User: The target is a RelE/ParE family toxin of a type II toxin-antitoxin system from Bacteroidota, possibly just one domain, and the binder is an antibody Fv.

Target: MALNIEWTSEAEEQLDNIIKYLEANFTDKEIRDFFSKLETGIEIISRKPLQQKRSTRKTETHEYQVSPQTTLFYSFDNTTATILVLWSNRMNPDKLK

Starting design: VH: QVQLLESGAELARPGASVKLSCKASGYTFTSYTMQWVRQRPGQGLEWIGAILSDPSGTRYSQKFKGKATLTADTSSSTASMQLSSLASEDSAVYYCARMSFSKDYWGQGTSVTVSS VL: DIQMTQSPSSLSASLGGKVTITCKANQDINNFLAWYQHKPGKGPRLLIYYTSNLKSGISSRFSGSGSGRDYSFSISNLEPEDAATYYCLQRLIYPRTFGGGTKLEIK

Structure prediction before any mutation:
């Protein structure tokens, strides 16, 4: 049974920032590719939330690589997976140079 | 406690222009787009356009290109829409909205009435 | 631009019943589909985002589903306050586009 998906306010803002960046700099194709990969990641998380154990188990924080540039961090319980952070290298100028 | 406060009702003659404003508070104005939607009497919601904090980020529905002009004043946290060459079909309630992934914030609506 | 076709344009239903409304996009919108309730004299109210996610504070009587181009919205256990006009909105790309709306009357 798939878990319910919830988003923290921080993760929502980070997604909004990624969307703004994509809309300003890329075509519809790249935007669709990003959301397709995000959809895939959310589906995997909702059905198989255990992708890898982390050494700090009491935090129960897991990660999923959405794309080479974007990593999704989440936690979960028996009913709900919570998207905690969406981190993107695309918005880090130091990585571009 | 995000709030969007729209300007007051407008009564205008055909061919005139009006400028509607939407003052934002409770968040960092330059971090989010402001979107504009209208509803004509007896009709559905129509998306008009959006303005990012960067002027290059302004987007319009094709129907409203040339009709609506979106601007933003970051010093006053105010988004504005100018409607030009008003006609009777521009009579509507106009909303500003900040649309996030899981949350929306909407102004109370501004009524524009165009009559001869 | 993405065109959203919403059906039906109006419907009537009885208290305690269930209704289903559909939206079809002319291209894939990758689940970036929201559902709104709109009542006269008030601003639109977000009910569901990302196809099936219930906005905080919204009753679980509202539900959404779909993928690709085809999306559905349902209200179960209809109550008098559910009388409103309902809209889908694609939120994938600009320009954003609303469906034509569905006016729901409760008998």
């Amino acid at each position: 049974m798939a878990l319910n998906i919830e988003w923290t306010s921080e993760a929502e803002e980070q997604l909004d920032n990624i969307i703004k960046y994509l809309e300003a700099n890329f075509t519809d194709k790249e935007i669709r590719d990003f959301f397709s990969k995000l959809e895939t990641g959310i589906e995997i998380i909702s059905r198989k939330p255990l992708q890898q154990k982390r050494s700090t188990r009491k935090t129960e924080t897991h990660e999923y690589q959405v794309s080479p540039q974007t990593t999704l961090f989440y936690s979960f319980d028996n009913t709900t997976a919570t998207i905690l952070v969406l981190w993107s290298n695309r918005m880090n100028p130091d990585k571009l140079k | 406690q995000v709030q969007l406060l729209e300007s007051g009702a407008e009564l205008a003659r055909p061919g005139a222009s009006v400028k509607l404003s939407c003052k934002a508070s409770g968040y960092t104005f330059t971090s989010y787009t402001m979107q504009w939607v209208r509803q004509r009497p007896g009709q559905g919601l129509e998306w008009i356009g959006a303005i990012l904090s960067d002027p290059s980020g302004t987007r319009y529905s094709q129907k409203f290109k040339g009709k609506a002009t979106l601007t933003a004043d970051t010093s006053s946290s105010t988004a504005s829409m100018q409607l030009s060459s008003l006609a009777s079909e521009d009579s509507a309630v106009y909303y500003c909205a900040r649309m996030s992934f899981s949350k929306d914030y909407w102004g109370q609506g501004t009524s524009v009435t165009v009559s001869s | 631009d993405i065109q959203m076709t919403q059906s039906p344009s109006s419907l009537s239903a009885s208290l305690g019943g269930k209704v289903t409304i559909t939206c079809k996009a002319n291209q894939d919108i990758n689940n970036f589909l929201a559902w709104y309730q709109h009542k006269p004299g008030k601003g639109p109210r977000l009910l569901i985002y990302y196809t099936s996610n219930l906005k905080s504070g919204i009753s679980s009587r509202f539900s959404g589903s779909g993928s690709g181009r085809d999306y559905s919205f349902s209200i179960s256990n209809l109550e008098p306050e559910d009388a409103a006009t309902y809209y889908c909105l694609q939120r994938l790309i600009y320009p954003r586009t609303f469906g034509g709306g569905t006016k729901l009357e409760i008998k």

Where do they meet?

Expert: The site is mostly helical, covering target residues between E12 and I42, plus W7 on a strand. It mixes hydrophobic side chains such as L15, I19 and F35 with charged ones such as D16, E23 and R32. Antibody residues are marked VH or VL and numbered sequentially along each chain.

All the structures and binding effects here are computed estimates that only experiments could confirm. Each mutant is built on and compared with the baseline, the best design up to that point.

User: What does VH R59H do? That CDR-H2 arginine hydrogen-bonds to the backbone of target E23.

Expert: The mutant is expected to be a stronger binder, and it becomes the baseline. VH H59 makes no stable contact with the target, so the contacts do not explain the gain. The arginine's hydrogen bond is apparently dispensable.

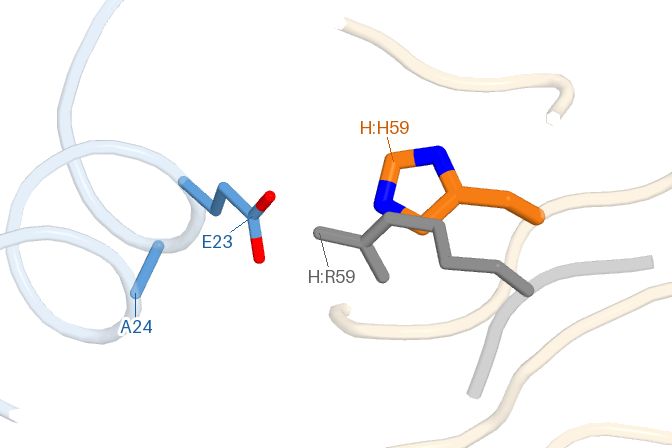
VH R59H beside target E23 and A24, with the old side chain in gray, the new one in orange and target residues in blue. The close-ups each come from a single predicted structure, whose polar contacts are dashed; the text goes by what most predictions agree on, which may be fewer bonds.

User: In CDR-H3, VH S100 only grazes target D16. How does VH S100R fare?

Expert: Predicted affinity is much lower, and the serine stays. The mutant has no reliable modelled pose. Arginine could in principle pair with aspartate, but it may be too large for this spot beside VH F101 and S102, which both contact the target.

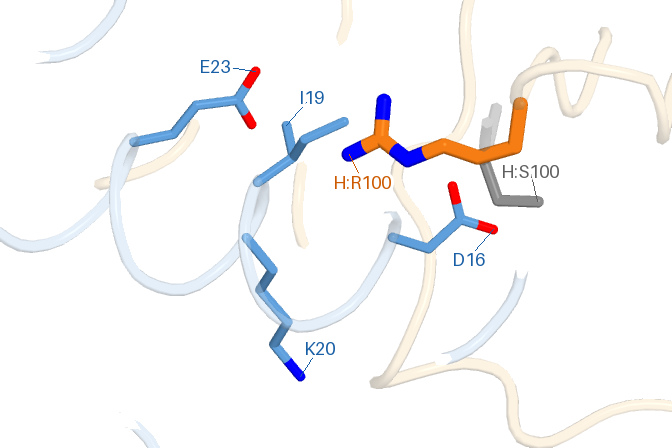
VH S100R with target D16, I19, K20 and E23.

User: And VL Y94I, where the CDR-L3 tyrosine rests against target E23?

Expert: That replacement is computed to be strongly unfavorable and is dropped. The isoleucine hardly reaches target E23, and VL Y49 loses its packing against target E12. The backbone hydrogen bond from VH S31 to target K20 gives way to ones from VH T30 and D54. Such scattered changes suggest that the tyrosine helps set how the whole Fv sits.

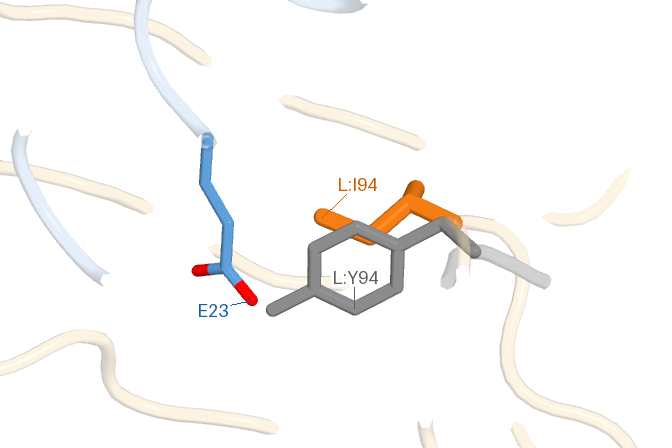
VL Y94I next to target E23.

User: In the same loop, VL L92 lies against target R32 and F35. What happens with VL L92N?

Expert: It is expected to be a far weaker binder, so leucine remains. No dependable pose emerges. Asparagine is similar in size but polar, and probably makes a poor partner for the ring of target F35.

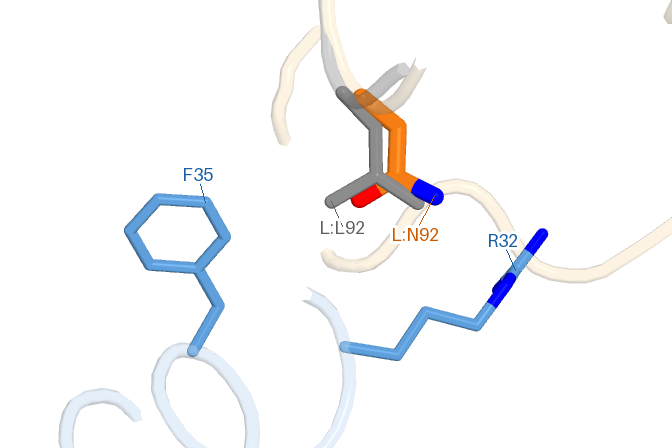
VL L92N, overlaid on the baseline pose, with target R32 and F35.

User: VL N30, in CDR-L1, hydrogen-bonds to target S36. What about VL N30F?

Expert: Predicted affinity is higher, and this replacement joins VH R59H in the baseline. The new ring packs against target R32, F35, S36 and E39. Meanwhile VL D28 loses its backbone hydrogen bond to target R32 and sits near the like charge of target E39. Broad packing along the helix seems to outweigh those costs, perhaps because an exposed hydrogen bond gains little over one made with water.

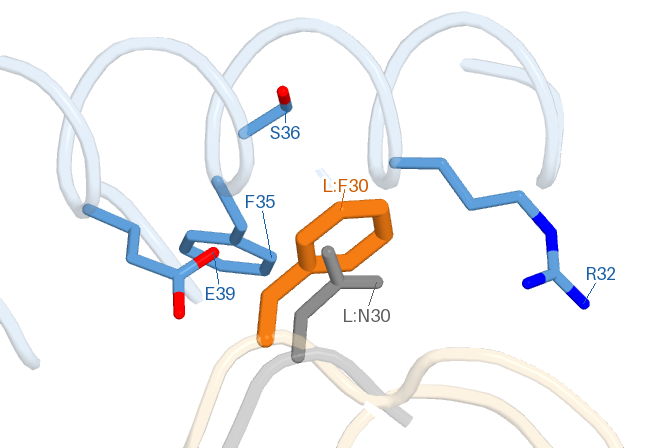
VL N30F with target R32, F35, S36 and E39.

User: Back at VH S100, with its light touch on target D16, how does VH S100A compare?

Expert: The change is computed to be unfavorable and is not kept. Alanine still brushes target D16, but VH Y32 no longer packs against target K20. The serine hydroxyl may help hold the surrounding loops in place.

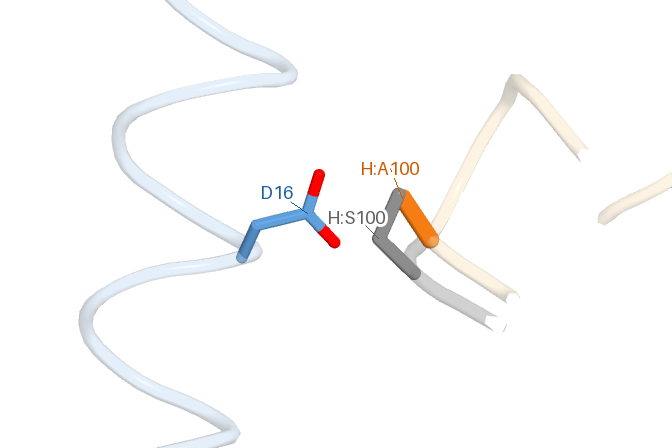
VH S100A beside target D16.

User: What if that serine near target D16 becomes lysine, VH S100K?

Expert: The mutant is expected to bind much more weakly, leaving the baseline unchanged. As with arginine, its pose is uncertain. A nearby acid does not appear to make up for the bulk of a long, positive side chain.

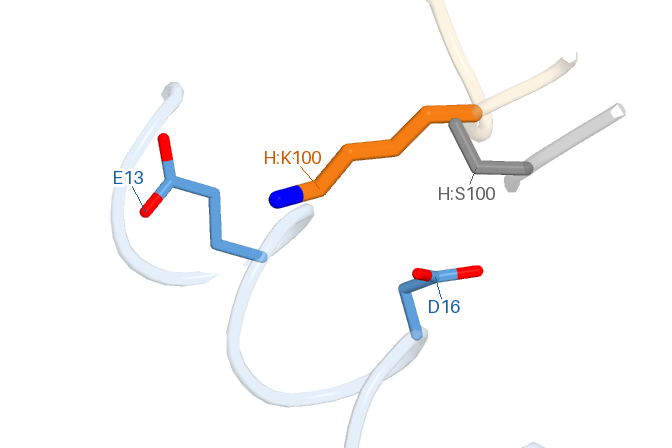
VH S100K with target E13 and D16.

User: And VH S100V, putting valine in place of the same serine by target D16?

Expert: Predicted affinity falls sharply, so serine is retained. The complex cannot be modelled with confidence. Valine lacks the hydroxyl and branches close to the backbone, which may crowd the loop.

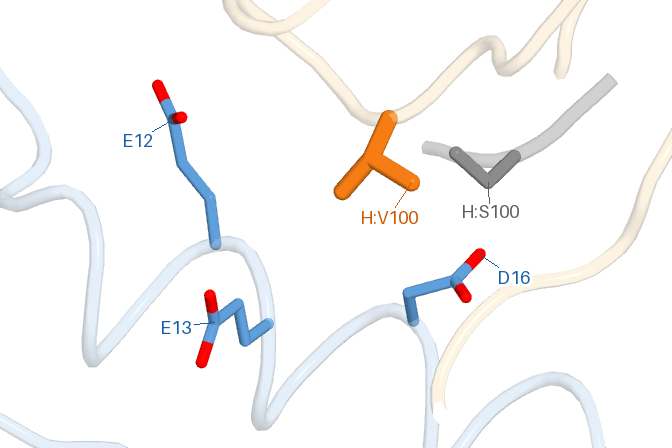
VH S100V with target E12, E13 and D16.

User: In CDR-L2, VL Y50 packs against target I42. What is the effect of VL Y50P?

Expert: It is computed to be highly unfavorable and is set aside. There is no trustworthy pose to inspect. Proline removes the aromatic ring and restricts the backbone, and either could be responsible.

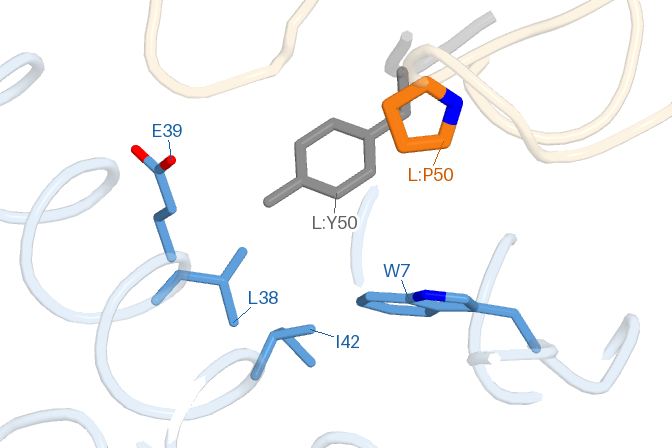
VL Y50P with target W7, L38, E39 and I42.

User: How about VH S100T, again at the serine that skims target D16?

Expert: Here predicted affinity is far lower, and the baseline stands. Threonine makes the same marginal contact with target D16, so the contacts offer no explanation. Since it keeps a hydroxyl, the added methyl is the likely problem. Together, the replacements here suggest a tight space where alanine is tolerated better than anything larger, and serine suits best.

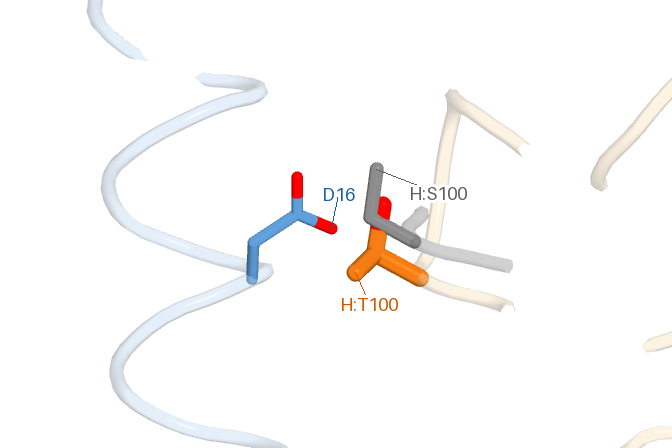
VH S100T beside target D16.

User: What does VL Y50E do in place of the tyrosine lying on target I42?

Expert: A much weaker binder is expected, and tyrosine stays. The binding geometry is unresolved. Glutamate would bring a charge to a hydrophobic patch, with the acidic target E39 nearby, which is plausibly a poor match.

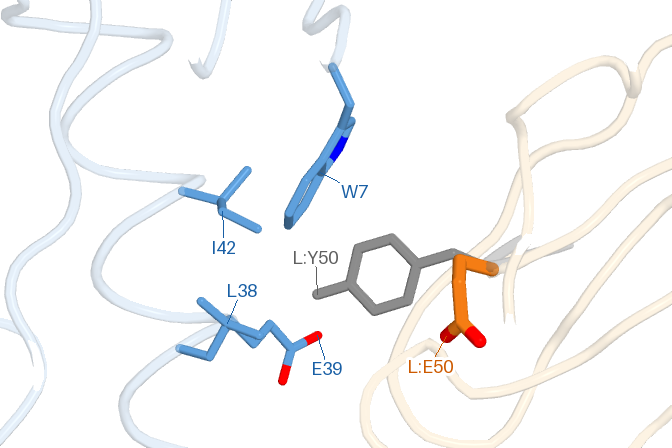
VL Y50E, overlaid on the baseline pose, with target W7, L38, E39 and I42.

User: And VL L92G, at the leucine that contacts target R32 and F35?

Expert: This is computed to be very unfavorable, and it is not carried forward. No convincing pose is found. Glycine removes the side chain and may loosen the loop. Alongside the asparagine result, it points to a need for hydrophobic bulk against target F35.

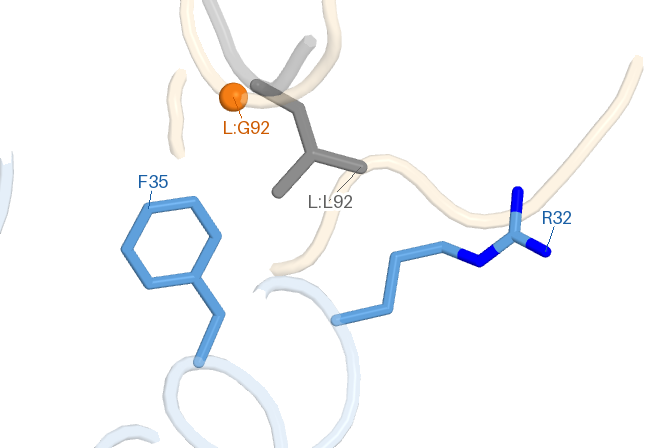
VL L92G with target R32 and F35.

User: VL N53, in CDR-L2, sits at the fringe of target W7 and E12. What comes of VL N53G?

Expert: Predicted affinity drops a long way, so asparagine is kept. The glycine has no lasting target contact, and VL Y50 loses its packing on target I42. The asparagine may matter mainly by supporting the loop that presents that tyrosine.

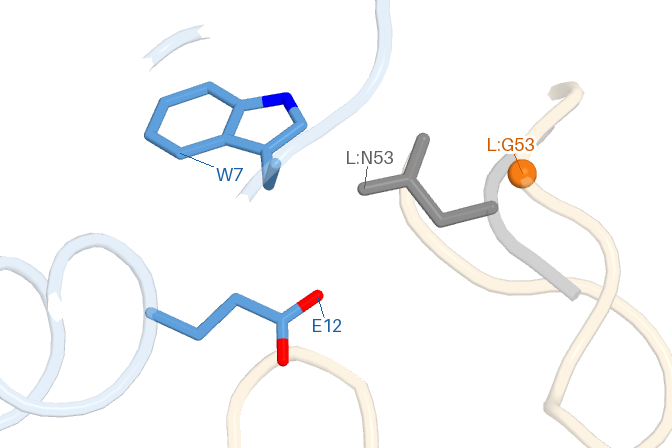
VL N53G with target W7 and E12.

User: How does VL Y50L behave, with leucine replacing the ring against target I42?

Expert: It is expected to be a far weaker binder, and the baseline holds. Once again the pose is unreliable. Hydrophobicity alone seems insufficient: the results for proline, glutamate and leucine all fit a need for tyrosine's reach and flat ring, or possibly its hydroxyl.

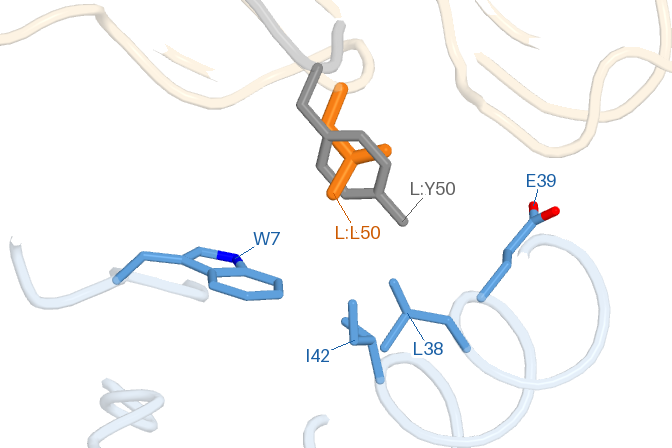
VL Y50L with target W7, L38, E39 and I42.

User: In CDR-L1, VL F32 packs against target F35. What about VL F32V?

Expert: Predicted affinity is much higher, and the mutant becomes the baseline. Valine still packs against target F35, while VL L92 loses its contact with target R32. The contacts alone do not account for so large a gain. One possibility is that the smaller side chain relieves crowding around target F35, where VL F30 and L92 also sit.

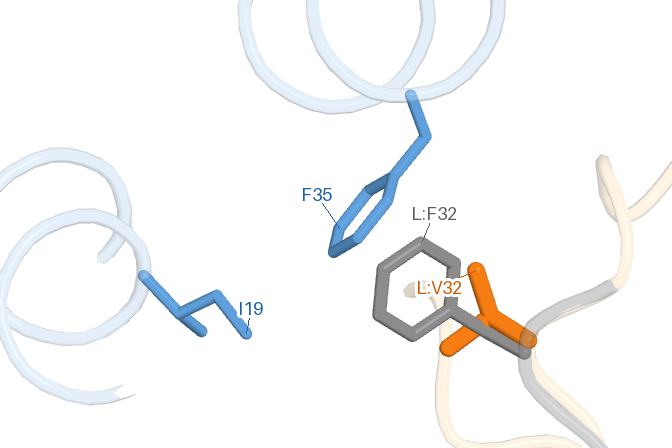
VL F32V with target I19 and F35.

User: Which design is best overall?

Expert: The one carrying VH R59H + VL N30F + VL F32V. It is expected to be a far stronger binder than the starting design, and its interface is modelled with confidence.

Final design: VH: QVQLLESGAELARPGASVKLSCKASGYTFTSYTMQWVRQRPGQGLEWIGAILSDPSGTHYSQKFKGKATLTADTSSSTASMQLSSLASEDSAVYYCARMSFSKDYWGQGTSVTVSS VL: DIQMTQSPSSLSASLGGKVTITCKANQDIFNVLAWYQHKPGKGPRLLIYYTSNLKSGISSRFSGSGSGRDYSFSISNLEPEDAATYYCLQRLIYPRTFGGGTKLEIK

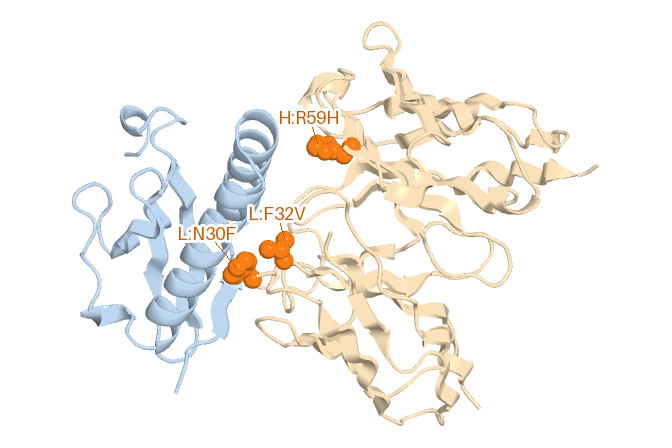
The whole final complex, with the target in pale blue, the binder in pale orange and the side chains that differ from the start as orange spheres.

User: So what does this target want from a binder?

Expert: The predictions favor hydrophobic packing around target F35, with an aromatic ring at VL 30, a compact valine at VL 32 and leucine at VL 92. They also favor tyrosine at VL 50, against target W7 and I42, and histidine over arginine at VH 59.

Several contacts in the final model come from positions not varied here. VH F101 packs against target E12, L15, D16 and I19, and VH Y32 against target K20. VH S102 and VL Y49 hydrogen-bond to target E12, VL Q27 hydrogen-bonds to target R32, and VL R96 forms a salt bridge with target E23.

The predictions argue against polar or missing side chains at VL 92, and against the nonaromatic replacements tried at VL 50 and VL 94. They also favor keeping VL N53 and VH S100: both make little contact with the target, yet glycine at the first or a larger side chain at the second sharply lowers predicted affinity.